# Fitting a helical binder to nucleoside 2-deoxyribosyltransferase

How does a small protein cover a greasy surface that has polar groups scattered through it and charges around its edge? Burying nonpolar side chains pays, but any polar group buried along with them needs a replacement for the water it loses. That was the problem posed by this site on an archaeal nucleoside 2-deoxyribosyltransferase. Every structure and outcome here was predicted computationally, and none was checked by experiment.

The target sequence: MKKKVFISGPILGMETNQDYRKTITEICEKLGFSVIDPWTREKSLYKGDEKWWWPNVPASGFVQRDLEDAERCDIMIVYLPKLSAGACMELFYAKRKGKKIIIVSEMESLSPWIKIHSDAILKDLNDLEDTLKKIMSEVTS

The starting minibinder, 65 residues long: SEEEFYEVLAELMVAADEALQRAEERGDEEYGQAVFDVLSEVVLAPIDGDPRARSMAERFLAEIR

A model of the two together, with the target as the first chain:
């Protein structure tokens, strides 16, 4: 059974800047992971002027579904070019559920609350493949 | 009530983003850290079986607006 990677990152205010998810997916699939990416589901709902995240039923079910998906992963990759409450909620939840957390952030200073929840912190995606290989060897042994 | 909790949590997510942005603009690191701390408590309350999860979320939402 393939190990699963969840991709967490800001969506609000970055709806048109999600290419990092494709890069992460390609790296993960090359290494034999299956990928859970909530944006592939959410992208079809985004119309630029739709308030899908404000109708109580769609937004509430969406948040719940994302946390349930985070529970099903083995590794969460959290891409933080800026702070995001949504991404950090997923991070806190996944860590409490015992998942491995990799943070990718170019921010000069990263909150101690975020750091304490991480198993690895990377400045960019260049080191992601090697980091995943190291974590995979630790999990599979 | 579980659906109601996630309705409040979704609103809280947006309000918390706005609060974090304001904390950064003001240089108020202590407030930003407090927002993260309470947010973690709220999101984890259902896992911990805390029956107050929804009221915690509602109170926090009222405080950070």
């Amino acid at each position: 059974m393939k190990k699963k990677v969840f991709i967490s990152g800001p969506i609000l205010g970055m709806e048109t800047n999600q290419d990092y998810r494709k890069t992460i997916t390609e790296i993960c699939e090359k290494l034999g992971f299956s990928v859970i990416d909530p944006w592939t589901r959410e992208k079809s709902l985004y119309k630029g002027d739709e308030k899908w995240w404000w109708p109580n039923v769609p937004a509430s079910g969406f948040v719940q579904r994302d946390l349930e998906d985070a529970e099903r992963c083995d590794i969460m990759i959290v891409y933080l070019p800026k702070l995001s409450a949504g991404a950090c909620m997923e991070l806190f939840y996944a860590k409490r559920k015992g998942k491995k957390i990799i943070i990718v952030s170019e921010m000069e200073s990263l909150s101690p609350w975020i750091k304490i929840h991480s198993d690895a912190i990377l400045k960019d995606l260049n080191d992601l493949e090697d980091t995943l290989k190291k974590i995979m060897s630790e999990v599979t042994s | 009530s579980e659906e109601e909790f996630y309705e409040v949590l979704a609103e809280l997510m947006v309000a918390a983003d706005e609060a974090l942005q304001r904390a950064e603009e003001r240089g108020d690191e202590e407030y930003g850290q407090a927002v993260f701390d309470v947010l973690s408590e709220v999101v984890l309350a259902p896992i911990d079986g805390d029956p107050r999860a929804r009221s915690m979320a509602e109170r926090f939402l009222a405080e950070i607006r």

The binder laid its first two helices across the site. A script chose the substitutions, and each new design was built on the running best and compared with it.

## Helix 2 and the target's aromatic patch

The first design combined A10->S, V14->T, F36->Y and I47->E. On the target, A10 had touched A59, V14 had met L12 and W54, F36 had nestled among L83, C88, F92 and I114, and I47 had reached Y93, R96 and K97. Per the model, these substitutions probably lowered affinity sharply, and the starting design stayed. No reliable binding pose emerged. Making so much of the nonpolar face more polar at once may have been too costly.

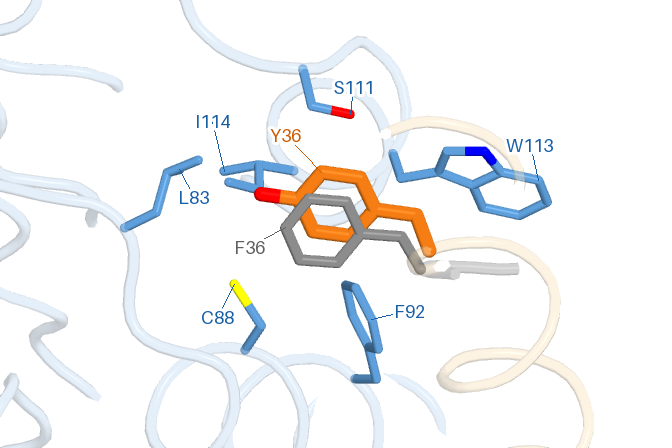
Binder F36->Y, with the old side chain gray, the new one orange, and target residues including L83, C88, F92 and I114 blue. Only one of the repeated predictions is pictured each time, with dashes for its possible hydrogen bonds; the discussion ignores those that don't recur across predictions.

Next came Q33->D alone, on helix 2, where the glutamine had rested against target W113. The prediction flagged it as probably tighter than the running best, so it was kept. The aspartate traded that contact for a hydrogen bond to target S111. A short hydrogen-bond acceptor plausibly suited this loop, although contacts along binder helix 1 also shifted.

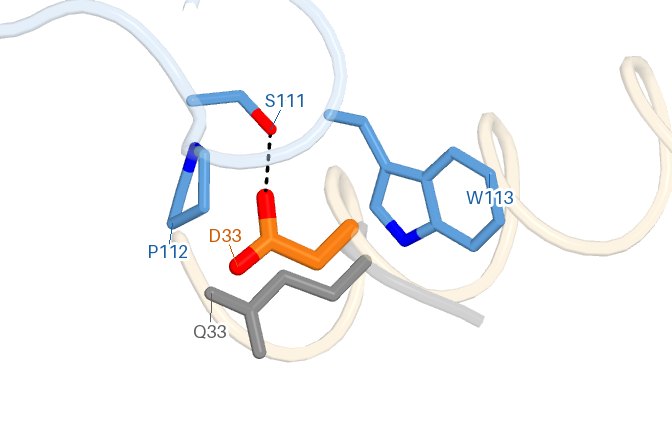
Binder Q33->D beside target S111, P112 and W113.

Then we had E3->Q and D37->E. Binder E3 had lacked a steady partner, while D37 had leaned on target W113. The short version of the prediction: likely better binding, and both were carried forward. Q3 just grazed target S60, and E37 stayed on the tryptophan. Glutamate's extra methylene may have fitted that ring better, but neither substitution was tested alone.

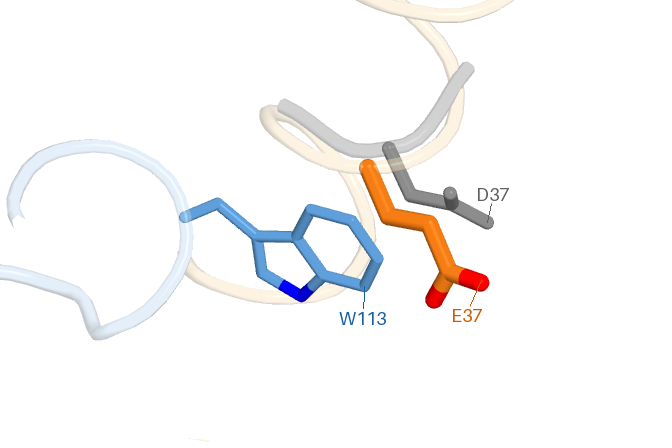
Binder D37->E beside target W113.

The next design paired E7->R, which faced target S60, with S40->A, which faced target F92. With these in place, binding dropped, per the model, and the pair was set aside. R7 only brushed the target serine, while A40 touched target W113 as well as F92. Those contacts offered no clear explanation for the loss.

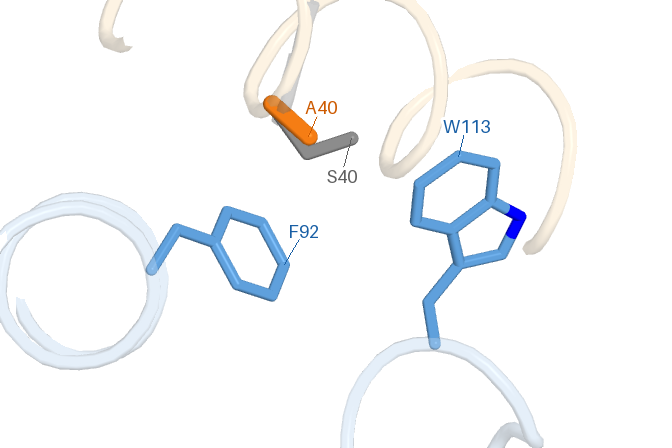
Binder S40->A with target F92 and W113.

## The nonpolar core and its neighboring loop

Now consider Y6->T with V43->E. The helix 1 tyrosine had lain on target S60 and Q64, and the helix 2 valine on target M89 and Y93. For this variant, predicted binding deteriorated severely, and it was discarded. The model could not place the binder with confidence. A carboxylate is expensive to bury against methionine and an aromatic ring, which was one likely cause; shrinking the tyrosine was another.

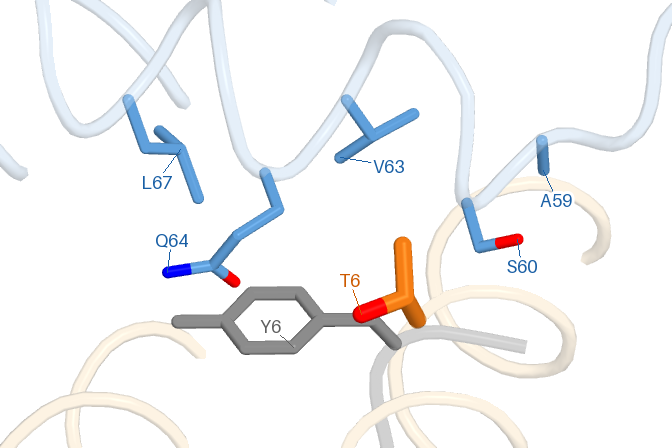
Binder Y6->T near target S60, V63, Q64 and L67.

E2->Q and F36->I followed. Binder E2 had hydrogen-bonded to target Q64, and F36 by now touched target L83, C88, F92, S111, W113 and I114. Per the model, the pair probably did not alter affinity, so the running best stood. Q2 had no lasting partner, I36 kept only target F92 and S111, and binder D33 lost its hydrogen bond while staying against the serine. This suggested that the big ring mattered less than its many neighbors implied.

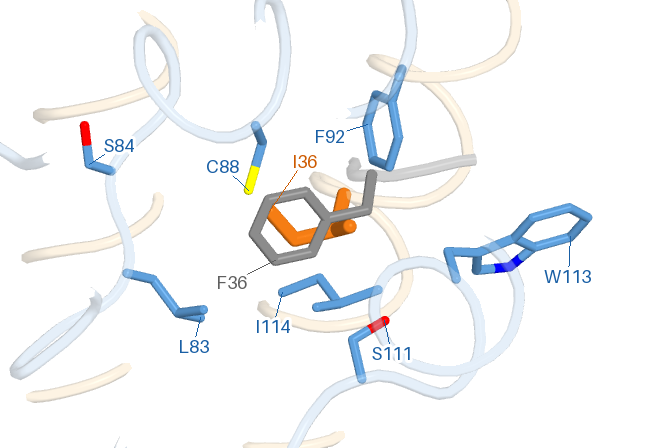
Binder F36->I among target L83, C88, F92, S111, W113 and I114.

What about D33->Y with F36->H? These replaced the aspartate bonded to target S111 and the phenylalanine in the patch around target F92. The prediction flagged the design as probably looser than the running best, and it was dropped. Y33 lay against target S111 and P112. H36 took over the hydrogen bond to S111 but let go of target L83, C88 and F92. Perhaps that bond could not repay the loss of both the aspartate and the nonpolar contact.

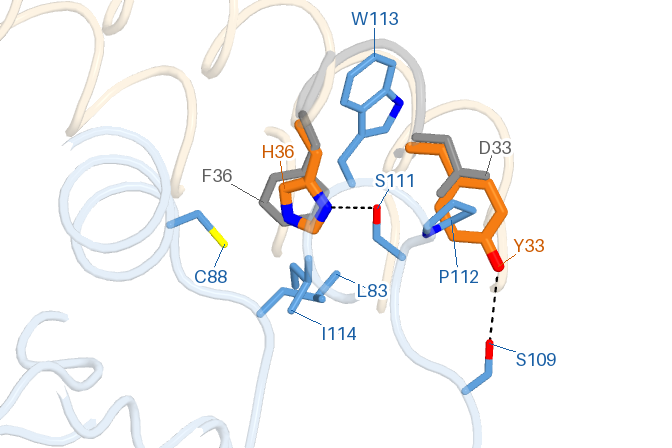
Binder F36->H and D33->Y near target S111, P112, W113 and I114.

Another design reworked helix 2 with D33->H, F36->D, S40->R and V43->A. The old residues had spanned the target from S111, across F92, to M89 and Y93. The short version from the model: likely far worse binding, so nothing was kept. There was no trustworthy pose to inspect. Putting charges against the aromatic patch while trimming the valine plausibly spoiled the helix's nonpolar face.

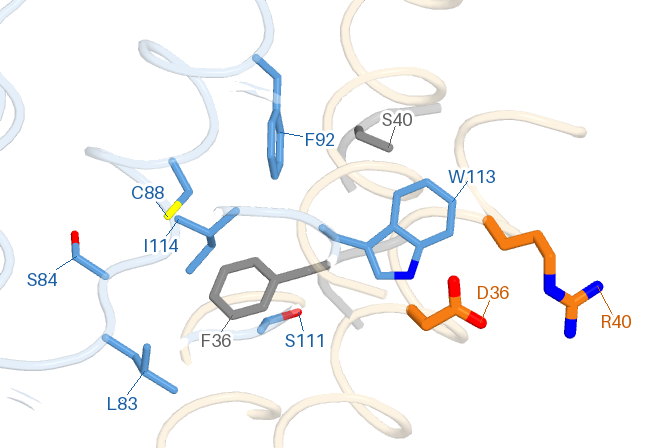
Binder F36->D and S40->R, laid onto the earlier design's pose, near target L83, F92, W113 and I114.

## The middle of helix 1 and the rim

M13->E, E18->R, I47->F and S55->E arrived together. Binder M13 had touched target V63, G86 and M89, and I47 had touched target Y93, R96 and K97; the other two had no regular partners. When these were tried, modelled binding fell, and the running best stayed. E13 lost target V63, and F47 lost target R96. An acid in nonpolar surroundings or an oversized ring at the rim could have been responsible.

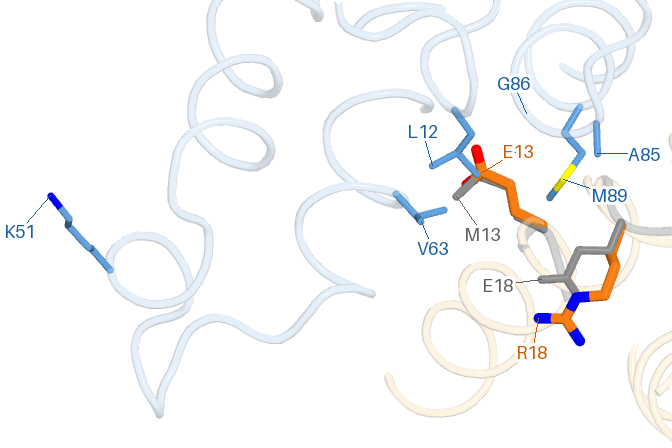
Binder M13->E and E18->R with target L12, K51, V63, G86 and M89.

Then came F36->T, E41->R and I47->V, all on helix 2. F36 had occupied the patch around target F92, E41 had made no steady contact, and I47 had sat on target Y93, R96 and K97. For this variant, predicted binding probably improved, and it became the running best. T36 touched target F92 and S111, V47 kept the isoleucine's partners, and R41 found none. The contacts did not explain the gain, but the ring at binder position 36 was evidently dispensable.

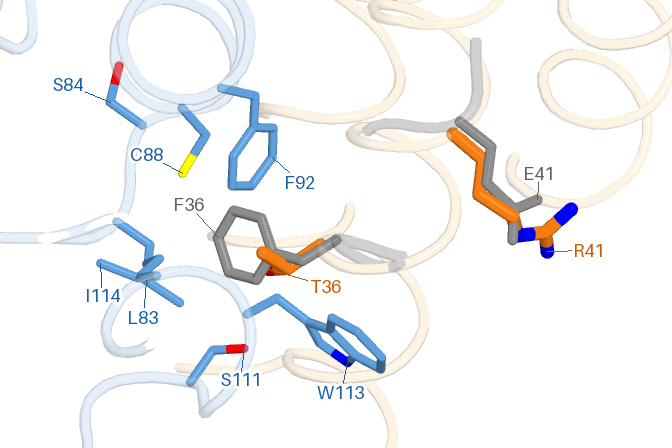
Binder F36->T and E41->R near target L83, F92, S111 and W113.

Y6->L was a single substitution, at a tyrosine that now rested on target Q64. Per the model, it probably lowered affinity, so the tyrosine stayed. Leucine reached target S60 and Q64, but binder L9 and M13 both lost hold of target V63. The broad ring may have helped seat helix 1 in a way that a smaller side chain could not.

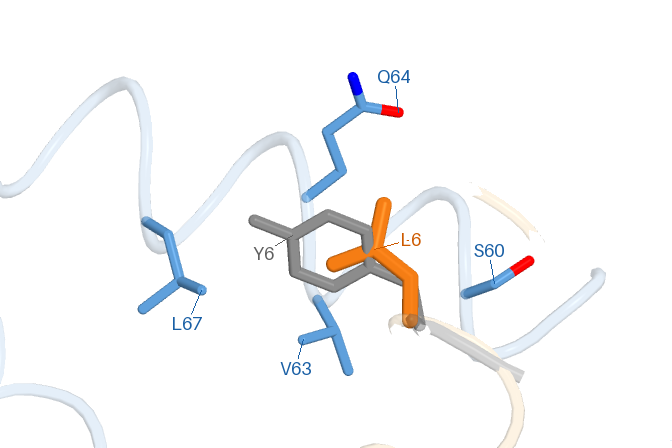
Binder Y6->L beside target S60, V63, Q64 and L67.

The next design joined M13->K to S40->A. The methionine had been touching target W54, V63, A85, G86 and M89, and the serine target F92. The model flagged the pair as probably looser than the running best, and it was not adopted. K13 retained only target G86 and M89, while A40 added target W113. Binder V47 also slipped off target Y93 and K97, so the cost may have involved the seating of the whole binder.

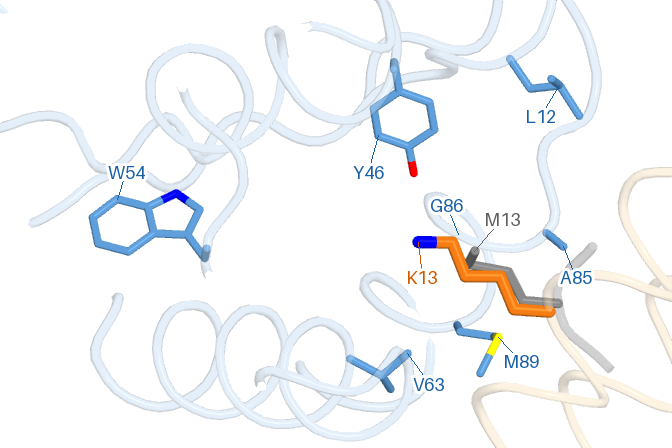
Binder M13->K among target W54, V63, A85, G86 and M89.

D33->K and D48->V replaced acids at opposite ends of helix 2. D33 had sat against target S111, and D48 had formed a salt bridge with target R96. The short version of the prediction: likely much worse binding, and both acids were retained. K33 stayed by the serine and hydrogen-bonded to target S109, but V48 had no stable contact. Losing the salt bridge was a plausible cause, though the charge reversal could have contributed too.

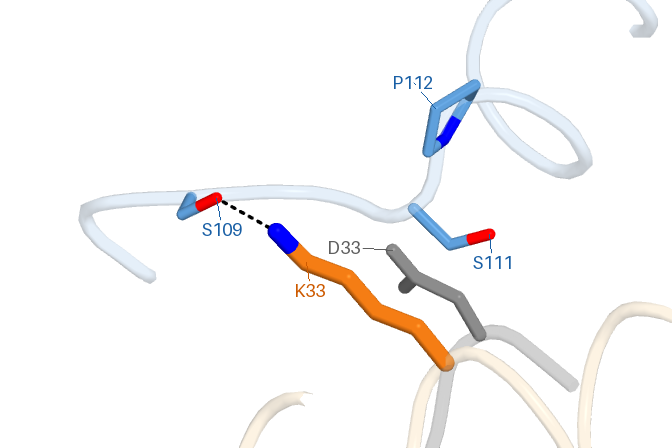
Binder D33->K beside target S109, S111 and P112.

## The shared face of helices 1 and 2

M13->K appeared again, with L20->F, Q21->E and E30->P. Binder M13 had lain in the patch around target V63 and M89, L20 had touched target L83 and A85, Q21 had skimmed target K82, and E30 had no steady partner. With this set, binding dropped, per the model, and the running best held. K13 again kept just target G86 and M89, F20 added target S84, and neither E21 nor P30 engaged. Binder V47 once more lost target Y93 and K97, which may have signalled a poorer fit.

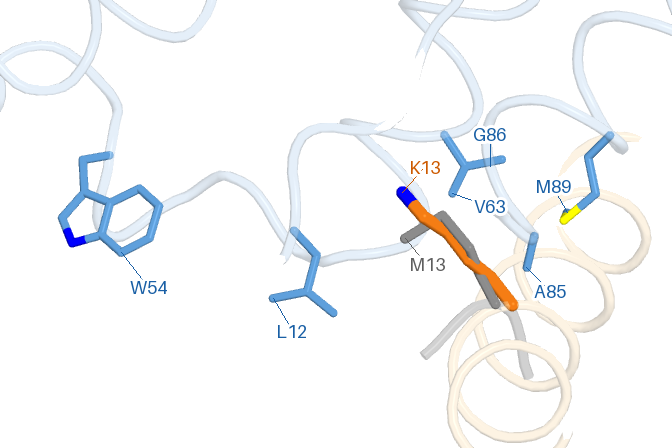
Binder M13->K with target L12, W54, V63, G86 and M89.

Now take E7->R, M13->K, S40->A and P46->G. Binder E7 had met target S60, M13 the same nonpolar patch, and S40 target F92, while P46 had no consistent contact. For this variant, computed binding probably improved, and all four were carried forward. R7 grazed target S60, K13 touched target G86 and M89, A40 touched target F92 and W113, and G46 stayed uninvolved. Elsewhere, binder Q3 gained a hydrogen bond to target Q64, and Y6 reached target L67.

Remember that M13->K with S40->A had lost ground on this very background, so adding E7->R and P46->G reversed the result. Removing a proline may have let helix 2 settle, since V47 kept its contacts this time, but that substitution was never isolated.

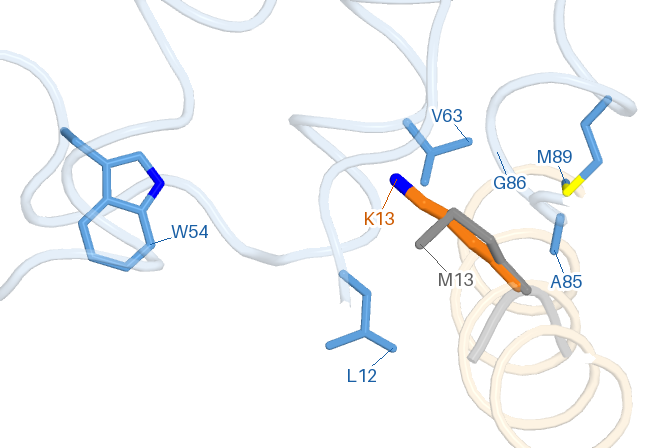
Binder M13->K near target W54, V63, A85, G86 and M89.

L9->Y, A40->Q and V43->K altered both helices. On the target, L9 had touched V63 and M89, A40 had touched F92 and W113, and V43 had touched M89, F92 and Y93. Per the model, the combination probably cut affinity drastically, and it was rejected. No dependable pose was found. Larger, more polar side chains likely had neither room nor water enough in this core.

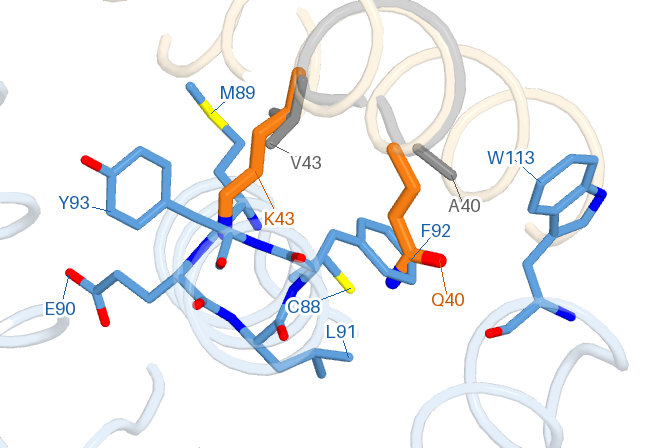
Binder V43->K and A40->Q, laid onto the earlier design's pose, near target M89, F92, Y93 and W113.

Then there were L20->V, E37->F and L39->M. Binder L20 had covered target L83, S84 and A85, E37 had leaned on target W113, and L39 had met target A85 and M89. The prediction flagged this design as probably looser than the running best, which remained in place. V20 kept only target L83, F37 stayed on the tryptophan, and M39 exchanged target A85 for F92. Thinner coverage of A85, or the loss of binder Q3's hydrogen bond, may have accounted for the decline.

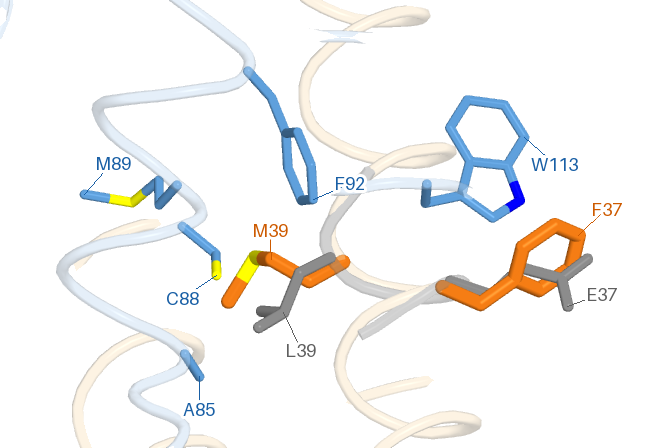
Binder L39->M and E37->F with target A85, M89, F92 and W113.

## The whole interface

The best design overall carried E3->Q, E7->R, M13->K, Q33->D, F36->T, D37->E, S40->A, E41->R, P46->G and I47->V. It was predicted to bind far better than the starting design, with a confidently modelled interface.

Its sequence: SEQEFYRVLAELKVAADEALQRAEERGDEEYGDAVTEVLARVVLAGVDGDPRARSMAERFLAEIR

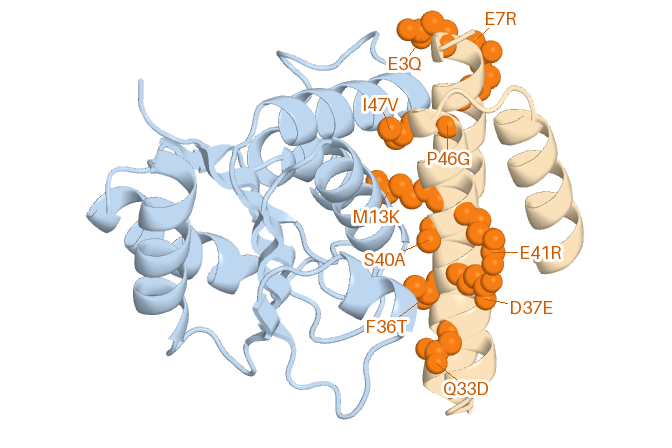
The whole final complex, with the target pale blue, the binder pale orange, and side chains that differ from the start as orange spheres.

So what did this target want? The predictions favored a nonpolar core, with binder L9, L39 and V43 around target M89, and L20 over target L83 to A85. Tyrosine was preferred to leucine at binder position 6. Against target F92, the small T36 and A40 sufficed, though each arrived with other substitutions. Binder position 13 took methionine or, in one combination only, lysine, both long and flexible.

Around that core, the predictions favored polar partners, most clearly aspartate at binder position 33 beside target S111. The best design also paired binder Q3 with target Q64, E29 with target S109, and E37 and R41 with target W113. It held salt bridges from E24 to target K82 and from D48 to target R96, with the compact V47 close by on target Y93.

The predictions disfavored designs that put a charge at binder position 43, a long polar side chain at 40, or several new polar groups on the nonpolar face, as well as the one that removed both D33 and D48. Those warnings all came from grouped substitutions, so they applied most firmly to the combinations tried.